A phenylalanine just short of the target's C-terminus offers a binder a broad aromatic ring to settle against. The target is a RimK-like ATPgrasp N-terminal domain-containing protein from Methanomicrobiales archaeon HGW-Methanomicrobiales-3, and the binder is a helical miniprotein of 66 residues. All structures here are models, and every effect on binding is computed from them rather than measured.

Target sequence: MSEQYGYKTEPYYTILSHELKGEEVSPDSRSVLDASVVPLCLLRASRAGIPVADCVIAQECIRFPAILYGLNYFSCTSGYTVVRDPAAAKDLIRHITNSGKYPYCYQPLSADDDVIEVTVIFGRAGSSDDAVRDCAPRLYAEFRIPLMTLILIRNKDGVRLSAIAPARYPALPPAERSLLRSYLSGQVFL

Starting binder: MLTEEEKRRARTLIVLGEQLIDQIDDDDSEMIEILKKLLKSFIDNGIGKDSPEFKKRAEKFLKKLQ

Predicted complex (target, then binder):
């Protein structure tokens, strides 16, 4: 599940190999780490002017509903979970913190908020939503991760970044899979 | 002679290929052919000729596609 650009994966060590030789590569190792840890991801996105979720770090979750994320980069997963009450939160927190060994964060949701997942291929999203289409290229420019799943909080005012998750090739919808094939075909040198 | 930007793009695509190789089913012949053509294109255009590590990664990538 976390075989993408995660720490200790073969692609991650390939990135490090280039960096040790002073060769530029995308994504760089810092961007992989930043994307893998939600508060770092949001801090970096926010500094680039991208709207981000309200994120409460390493404090008891007392606002519901909320999205919860573990902050252990070994436990980074490809999705999100919305908890709606303290009992559900307690069970999930035990799991994602490895029984309290690591911290977590939570992102409170308003009644108007909708949580969406958007696949982004080299900065391009298949969504017809203008806010998503504006956000995706900016996030790609910032992180340079070719295959991303954006977890976004959407309401009437626009979208806010919740997290960046890996995009898995077998789970790509047909349109995004076709987009990836088309992009790669266009990179062949003559 | 490829530009530095073209070299950076090729390195990025090799990393992406390593990410994808374990996820592509043996019967996904369209994606397999695209990746093979892409790698051949990199080799034919001298990408990584002055980088032993790129050469090693390209060879490893080819073996996984067989």
């Amino acid at each position: 599940m976390s075989e993408q650009y995660g720490y200790k994966t073969e692609p991650y060590y390939t990135i490090l190999s280039h960096e040790l030789k002073g060769e530029e590569v995308s994504p760089d190792s810092r961007s992989v780490l930043d994307a893998s840890v939600v508060p770092l991801c949001l801090l970096r996105a926010s500094r680039a002017g991208i709207p981000v979720a309200d994120c409460v770090i390493a404090q008891e979750c007392i606002r519901f509903p909320a999205i919860l994320y573990g902050l252990n980069y070994f436990s980074c997963t490809s999705g999100y979970t919305v908890v709606r009450d303290p009992a559900a939160a307690k069970d999930l927190i035990r799991h994602i913190t490895n029984s309290g060994k690591y911290p977590y964060c939570y992102q409170p949701l308003s009644a108007d908020d909708d949580v969406i997942e958007v696949t982004v291929i080299f900065g391009r999203a298949g969504s017809s939503d203008d806010a998503v289409r504006d956000c995706a290229p900016r996030l790609y420019a910032e992180f340079r991760i070719p295959l991303m799943t954006l977890i976004l909080i959407r309401n009437k005012d626009g979208v806010r970044l919740s997290a960046i998750a890996p995009a898995r090739y077998p789970a790509l919808p047909p349109a995004e899979r076709s987009l990836l094939r088309s992009y790669l075909s266009g990179q062949v040198f003559l | 002679m490829l530009t530095e930007e073209e070299k950076r793009r090729a390195r990025t695509l090799i990393v992406l290929g390593e990410q994808l190789i374990d996820q592509i089913d043996d019967d996904d012949s369209e994606m397999i052919e695209i990746l093979k053509k892409l790698l051949k294109s990199f080799i034919d255009n001298g990408i990584g000729k002055d980088s032993p590590e790129f050469k090693k990664r390209a060879e490893k990538f080819l073996k996984k596609l067989q």

Each design is made from the current lead, initially this starting binder, and compared with it. Changes always refer to binder positions.

What happens with Q19R/S41V?

The design underperforms in silico. In the current lead, Gln19 in the first helix hydrogen-bonds to the target's Tyr5, while Ser41 in the second bonds to the backbone of the target's Phe189. Valine lacks serine's hydroxyl, and arginine is longer than glutamine and charged. Either could matter, but the new complex is too uncertain to read.

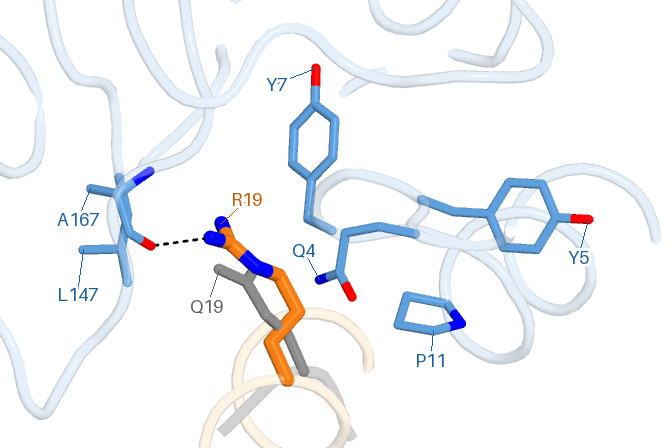
Q19R near the target's Gln4 and Tyr5, with the old side chain gray, the new one orange and target residues blue. These views use one predicted model apiece and draw its polar contacts as dashes; the discussion ignores those that don't recur across predictions.

How does I34V fare?

It is predicted to be harmless, and the lead stays. Ile34, in the second helix, rests against the target's Arg181 and Leu184. Valine, one carbon smaller, keeps only Leu184, which suggests that a modest branched hydrophobic side chain is enough here.

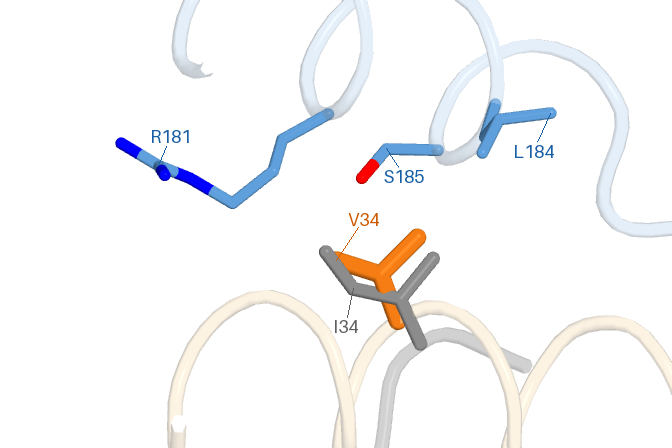
I34V beside the target's Arg181 and Leu184.

What does L16D/L38G do?

Computed binding goes down. Leu16 lies against a hydrophobic patch formed by the target's Phe122, Pro146 and Leu147, of which aspartate keeps only Phe122. Leu38 meets the target's Gln187 and Val188, whereas glycine just grazes Val188. The binder also settles differently. A charge on a nonpolar surface and a missing side chain are both plausible costs.

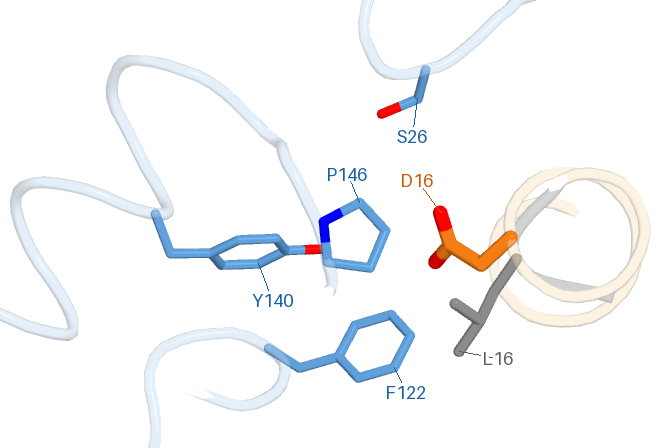
L16D near the target's Phe122 and Pro146, with the old binder laid onto the new pose.

And R8Y/M31S?

This is a far poorer predicted binder, with no reliable placement on the target. Arg8, in the first helix, forms a salt bridge with the target's Glu24, which neutral tyrosine cannot replace. Met31, in the second, nestles among the target's Tyr169, Leu180, Arg181 and Leu184, a space serine is probably too small and polar to fill. The pair leaves their shares of the loss unresolved.

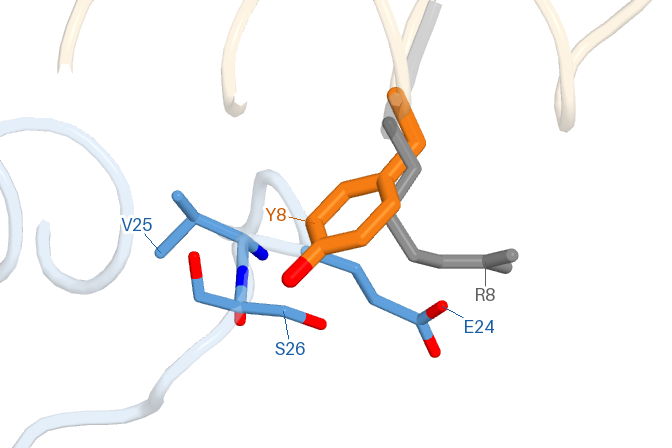
R8Y near the target's Glu24 and Val25, with the variant laid onto the earlier design's pose.

Where does K37N/R57D land?

It comes out about level in the prediction and is not kept. Lys37 only brushes the target's Val188, and Arg57, in the fourth helix, leans on the target's Thr14. Neither replacement holds a steady contact, so these contacts seem to contribute little in this design.

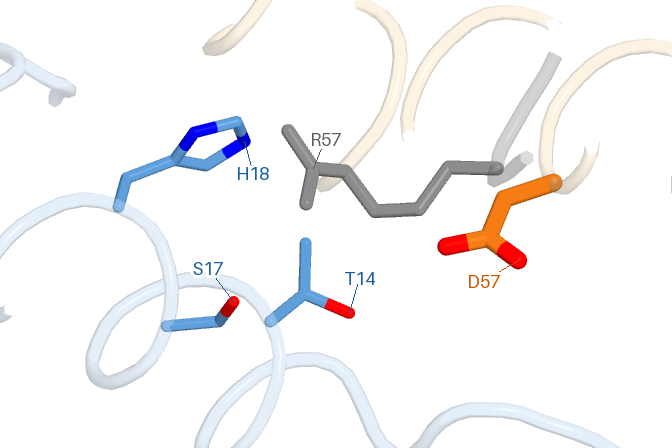
R57D near the target's Thr14 and His18.

What comes of Q23T/M31V?

The design falls far behind in the prediction. Gln23, at the end of the first helix, hydrogen-bonds to the backbone of the target's Tyr169 and lies against Pro170. Threonine has less reach, and valine, though hydrophobic, is shorter and more rigid than Met31. Both may fall short of their partners, although there is no dependable model to confirm it.

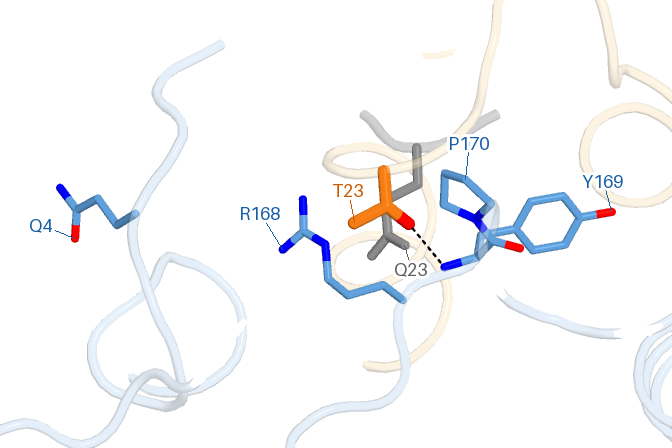
Q23T beside the target's Tyr169 and Pro170.

What about S41T?

It is predicted to be harmful. Threonine still touches the target's Phe189 but loses serine's backbone hydrogen bond and its contact with Val188. Farther off, the binder's Gln19 lets go of the target's Tyr5. Since threonine retains a hydroxyl, its extra methyl group may be what disturbs the fit.

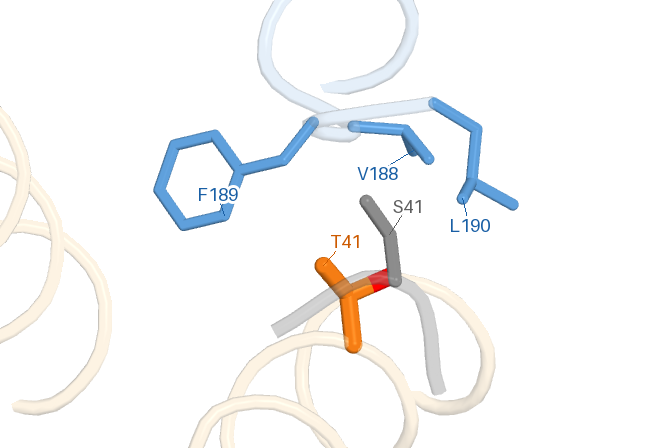
S41T next to the target's Val188 and Phe189.

How does L16R turn out?

It underperforms in silico, and the binder cannot be placed with confidence. Arginine puts a charge where leucine covers the target's Phe122, Pro146 and Leu147. Together with the earlier design carrying aspartate, this suggests that the patch prefers a nonpolar partner to a charge of either sign.

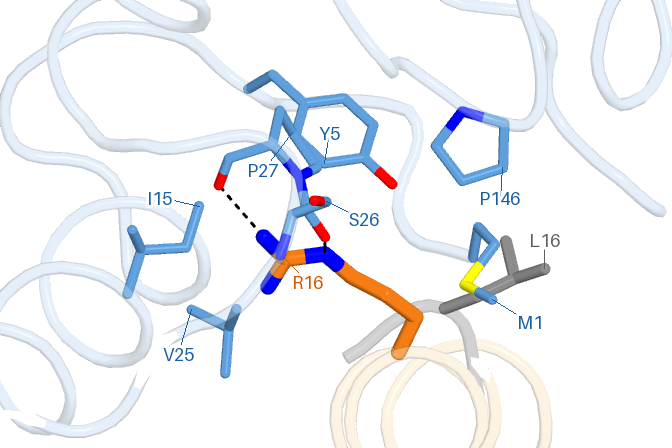
L16R with the target's Tyr5, Val25 and Pro146 among the surrounding residues.

What is the effect of F42Y?

Computed binding is essentially unchanged, so the lead stands. The ring at this second-helix position still lies against the target's Phe189, and the added hydroxyl bonds to the backbone of Gln187. A new hydrogen bond need not bring a gain, perhaps because the groups involved give up bonds to water to form it.

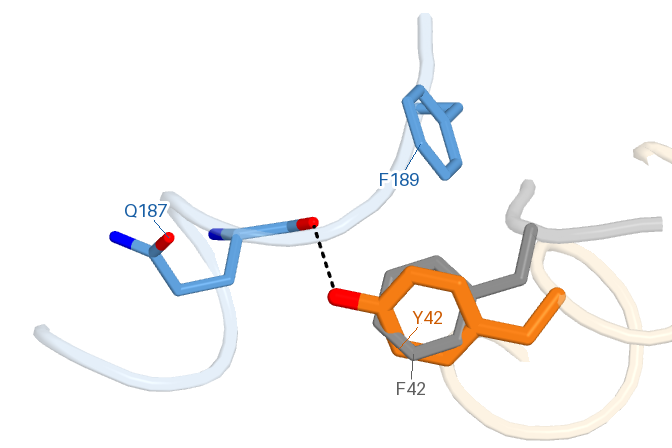
F42Y beside the target's Gln187 and Phe189.

How about L38A?

The result is a poorer predicted binder. Alanine keeps the target's Gln187 but no longer reaches Val188. In the first helix, the binder's Leu13 also loses Gln187 and its Leu16 loses Pro146. Leucine's bulk at position 38 probably helps seat both helices, which fits the earlier design with glycine here.

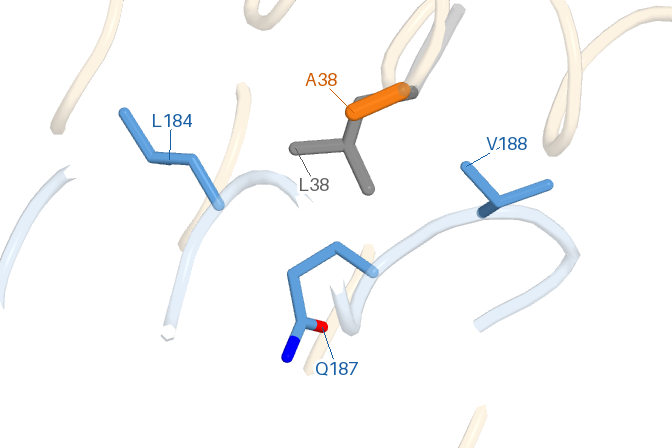
L38A near the target's Gln187 and Val188.

What does M31R bring?

Computed binding drops sharply, and no trustworthy complex emerges. Arginine has the length of methionine and more, but it would bring a positive charge against the target's Leu180 and Leu184, close to Arg181. This single change shows how sensitive the position is. With the serine and valine designs, it points to a need for both reach and nonpolar character.

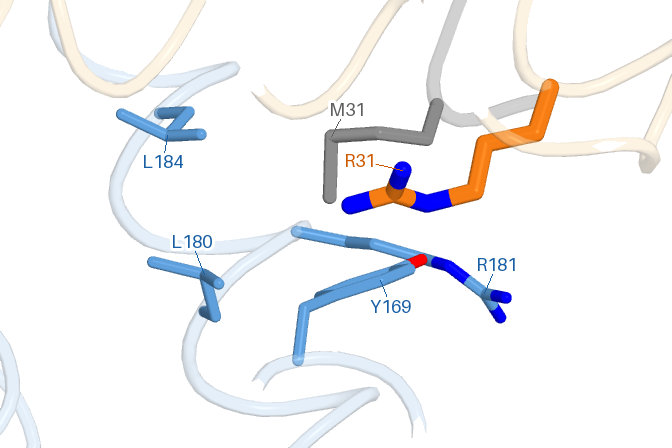
M31R among the target's Tyr169, Leu180, Arg181 and Leu184, with the variant laid onto the earlier design's pose.

Where does E6K/S41L end up?

It comes out behind in the prediction. Glu6, early in the first helix, rests on the target's Phe189, while lysine only skims Leu190. Leu41 touches the target's Val188 and Leu190 but gives up Phe189 and serine's hydrogen bond. The binder's Asp28 also loses its salt bridge to the target's Arg177. Both changed positions leave Phe189, a likely cost that cannot be assigned to either alone.

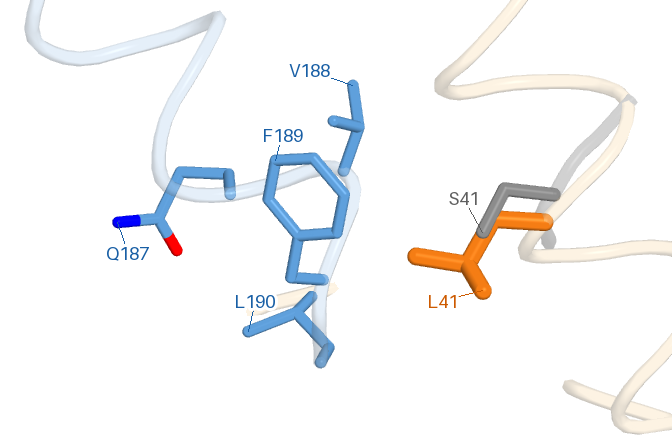
S41L beside the target's Val188, Phe189 and Leu190.

What happens with N45S/G46P?

The design outperforms in silico and becomes the current lead. Ser45, in the loop after the second helix, keeps asparagine's contact with the target's Phe189. Pro46, at the start of the third helix, meets the target's Leu190, where glycine had no steady partner. The binder's Leu13 also gains Phe189, and its Arg9 bonds to the backbone of Val188, though Val15 loses some packing. A closer hold on the target's tail, perhaps aided by proline's stiffness, may explain the pair's gain.

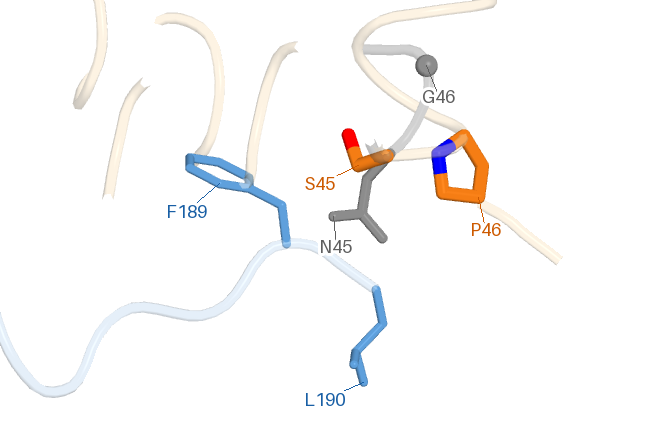
N45S/G46P next to the target's Phe189 and Leu190.

How does T12L/L38Y compare?

Computed binding goes down. Thr12, in the first helix, hydrogen-bonds to the backbone of the target's Ser26; leucine gives up that bond while reaching Phe122 and Pro146. Leu38 now rests on the target's Phe189, and tyrosine adds Leu184. Meanwhile, the binder's Arg9 loses its bond to Val188. The added packing may not repay the lost hydrogen bonds, though the two changes cannot be separated.

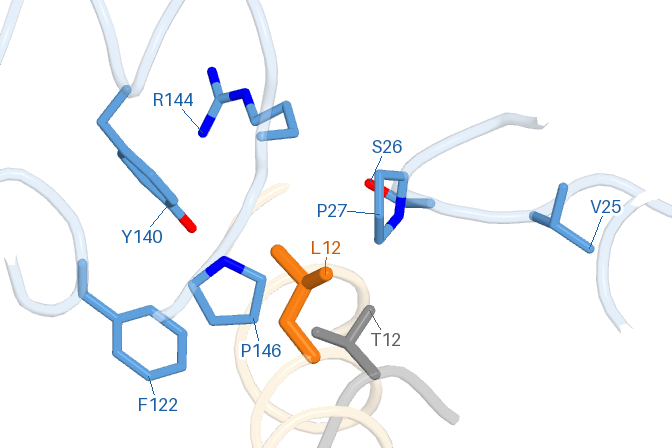
T12L near the target's Ser26, Phe122 and Pro146.

What does Q23E do?

It is predicted to be helpful and is carried forward in the new lead. Glutamate has nearly the shape of glutamine and preserves the hydrogen bond to the backbone of the target's Tyr169, along with the Pro170 contact. It also forms a salt bridge with the target's Arg168, the likeliest source of the improvement.

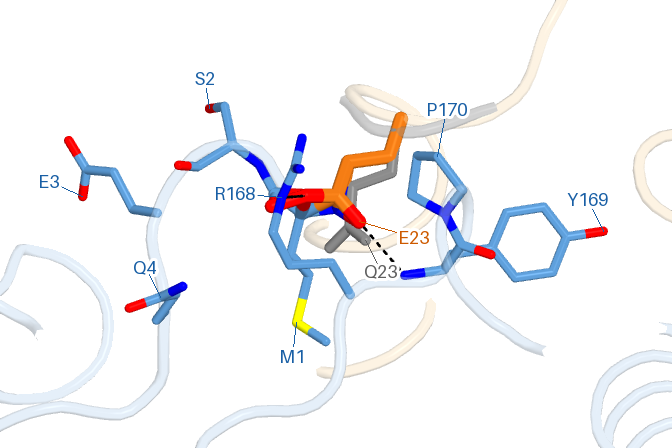
Q23E beside the target's Arg168, Tyr169 and Pro170.

And I34V/I47V?

This design comes out ahead in the prediction and takes over as the lead. Val34 here keeps both Arg181 and Leu184 of the target. In the third helix, Ile47 only grazes the target's Leu190, whereas Val47 sits against Phe189. The binder's Glu6 gains a bond to the backbone of Leu190, while its Met31 loses Leu184. I34V alone was neutral, which hints at position 47, but that was in an earlier background and I47V is not tested alone.

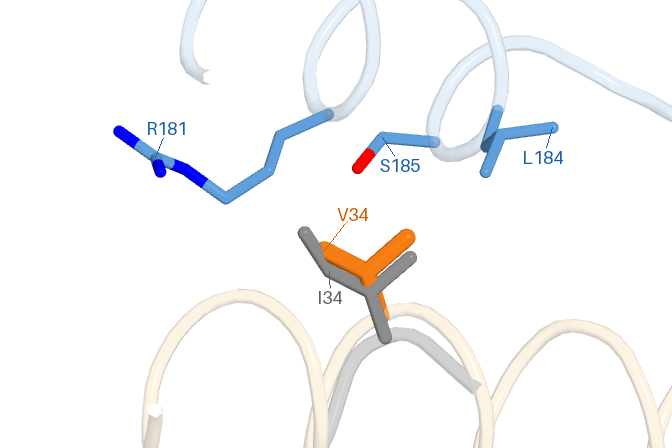
I34V beside the target's Arg181, Leu184 and Ser185.

What comes of R11H/S45I?

The design underperforms badly in silico. Arg11, in the first helix, runs along the target's Glu23, Glu24 and Val25. Histidine keeps the hydrogen bond to the Glu24 backbone but loses Glu23. Ile45 leaves the target's Phe189 and scarcely reaches Leu190. The binder moves, breaking the salt bridge from its Arg8 to Glu24 and the bond from its Glu6 to Leu190. Less positive charge by an acidic loop, or more bulk by the tail, could each be responsible.

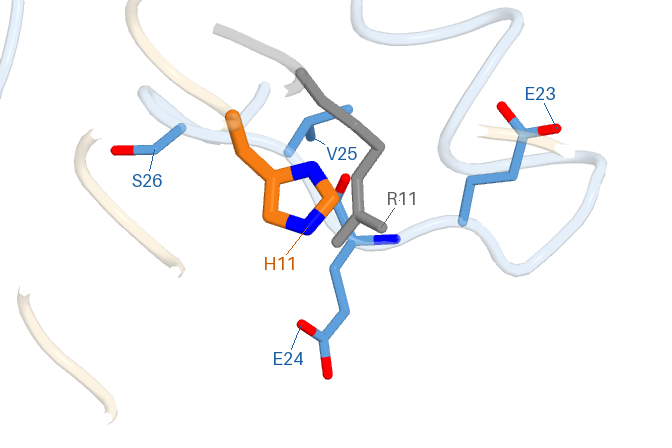
R11H alongside the target's Glu23, Glu24 and Val25.

Which design is best overall?

It is the one carrying Q23E/I34V/N45S/G46P/I47V, a far better predicted binder than the start, with a confidently modelled interface.

Final binder: MLTEEEKRRARTLIVLGEQLIDEIDDDDSEMIEVLKKLLKSFIDSPVGKDSPEFKKRAEKFLKKLQ

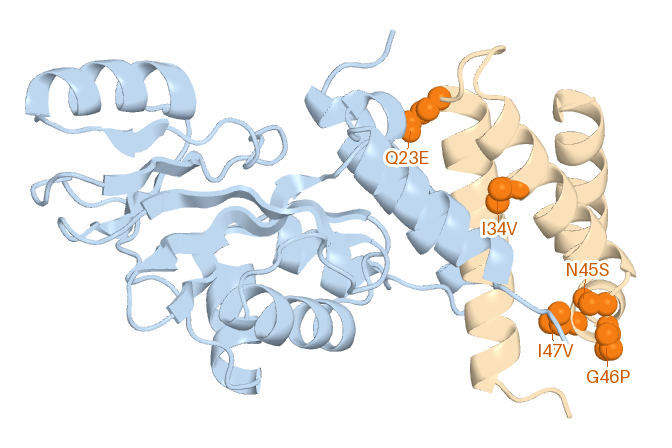
The whole final complex, with the target pale blue, the binder pale orange and side chains that differ from the start shown as orange spheres.

What does this target want from a binder?

The predictions favor a close fit around the target's Phe189 and Leu190. The binder supplies Leu13, Leu38 and an aromatic ring at 42, with small serines at 41 and 45, proline at 46 and valine at 47. Its Glu6 and Arg9 add hydrogen bonds to the tail's backbone.

They also favor nonpolar side chains on the hydrophobic patches: the binder's Leu16 against the target's Phe122 and Leu147, its long, flexible Met31 against Tyr169 and Leu180, and valine or isoleucine at 34 against Leu184. Around these sit polar partners. The binder's Glu23, Asp28 and Glu30 pair with the target's Arg168, Arg177 and Arg181, while its Arg8, Arg11 and Thr12 hold the target's loop from Glu23 to Ser26. Of these polar positions, only 23 is tested by a single change.

The predictions argue against charge at binder positions 16 and 31, shrinking Leu38 and enlarging Ser41. On the weaker evidence of paired changes, they also disfavor shortening Met31, adding bulk at 45 and trading away the polar contacts of Arg8, Arg11 and Thr12.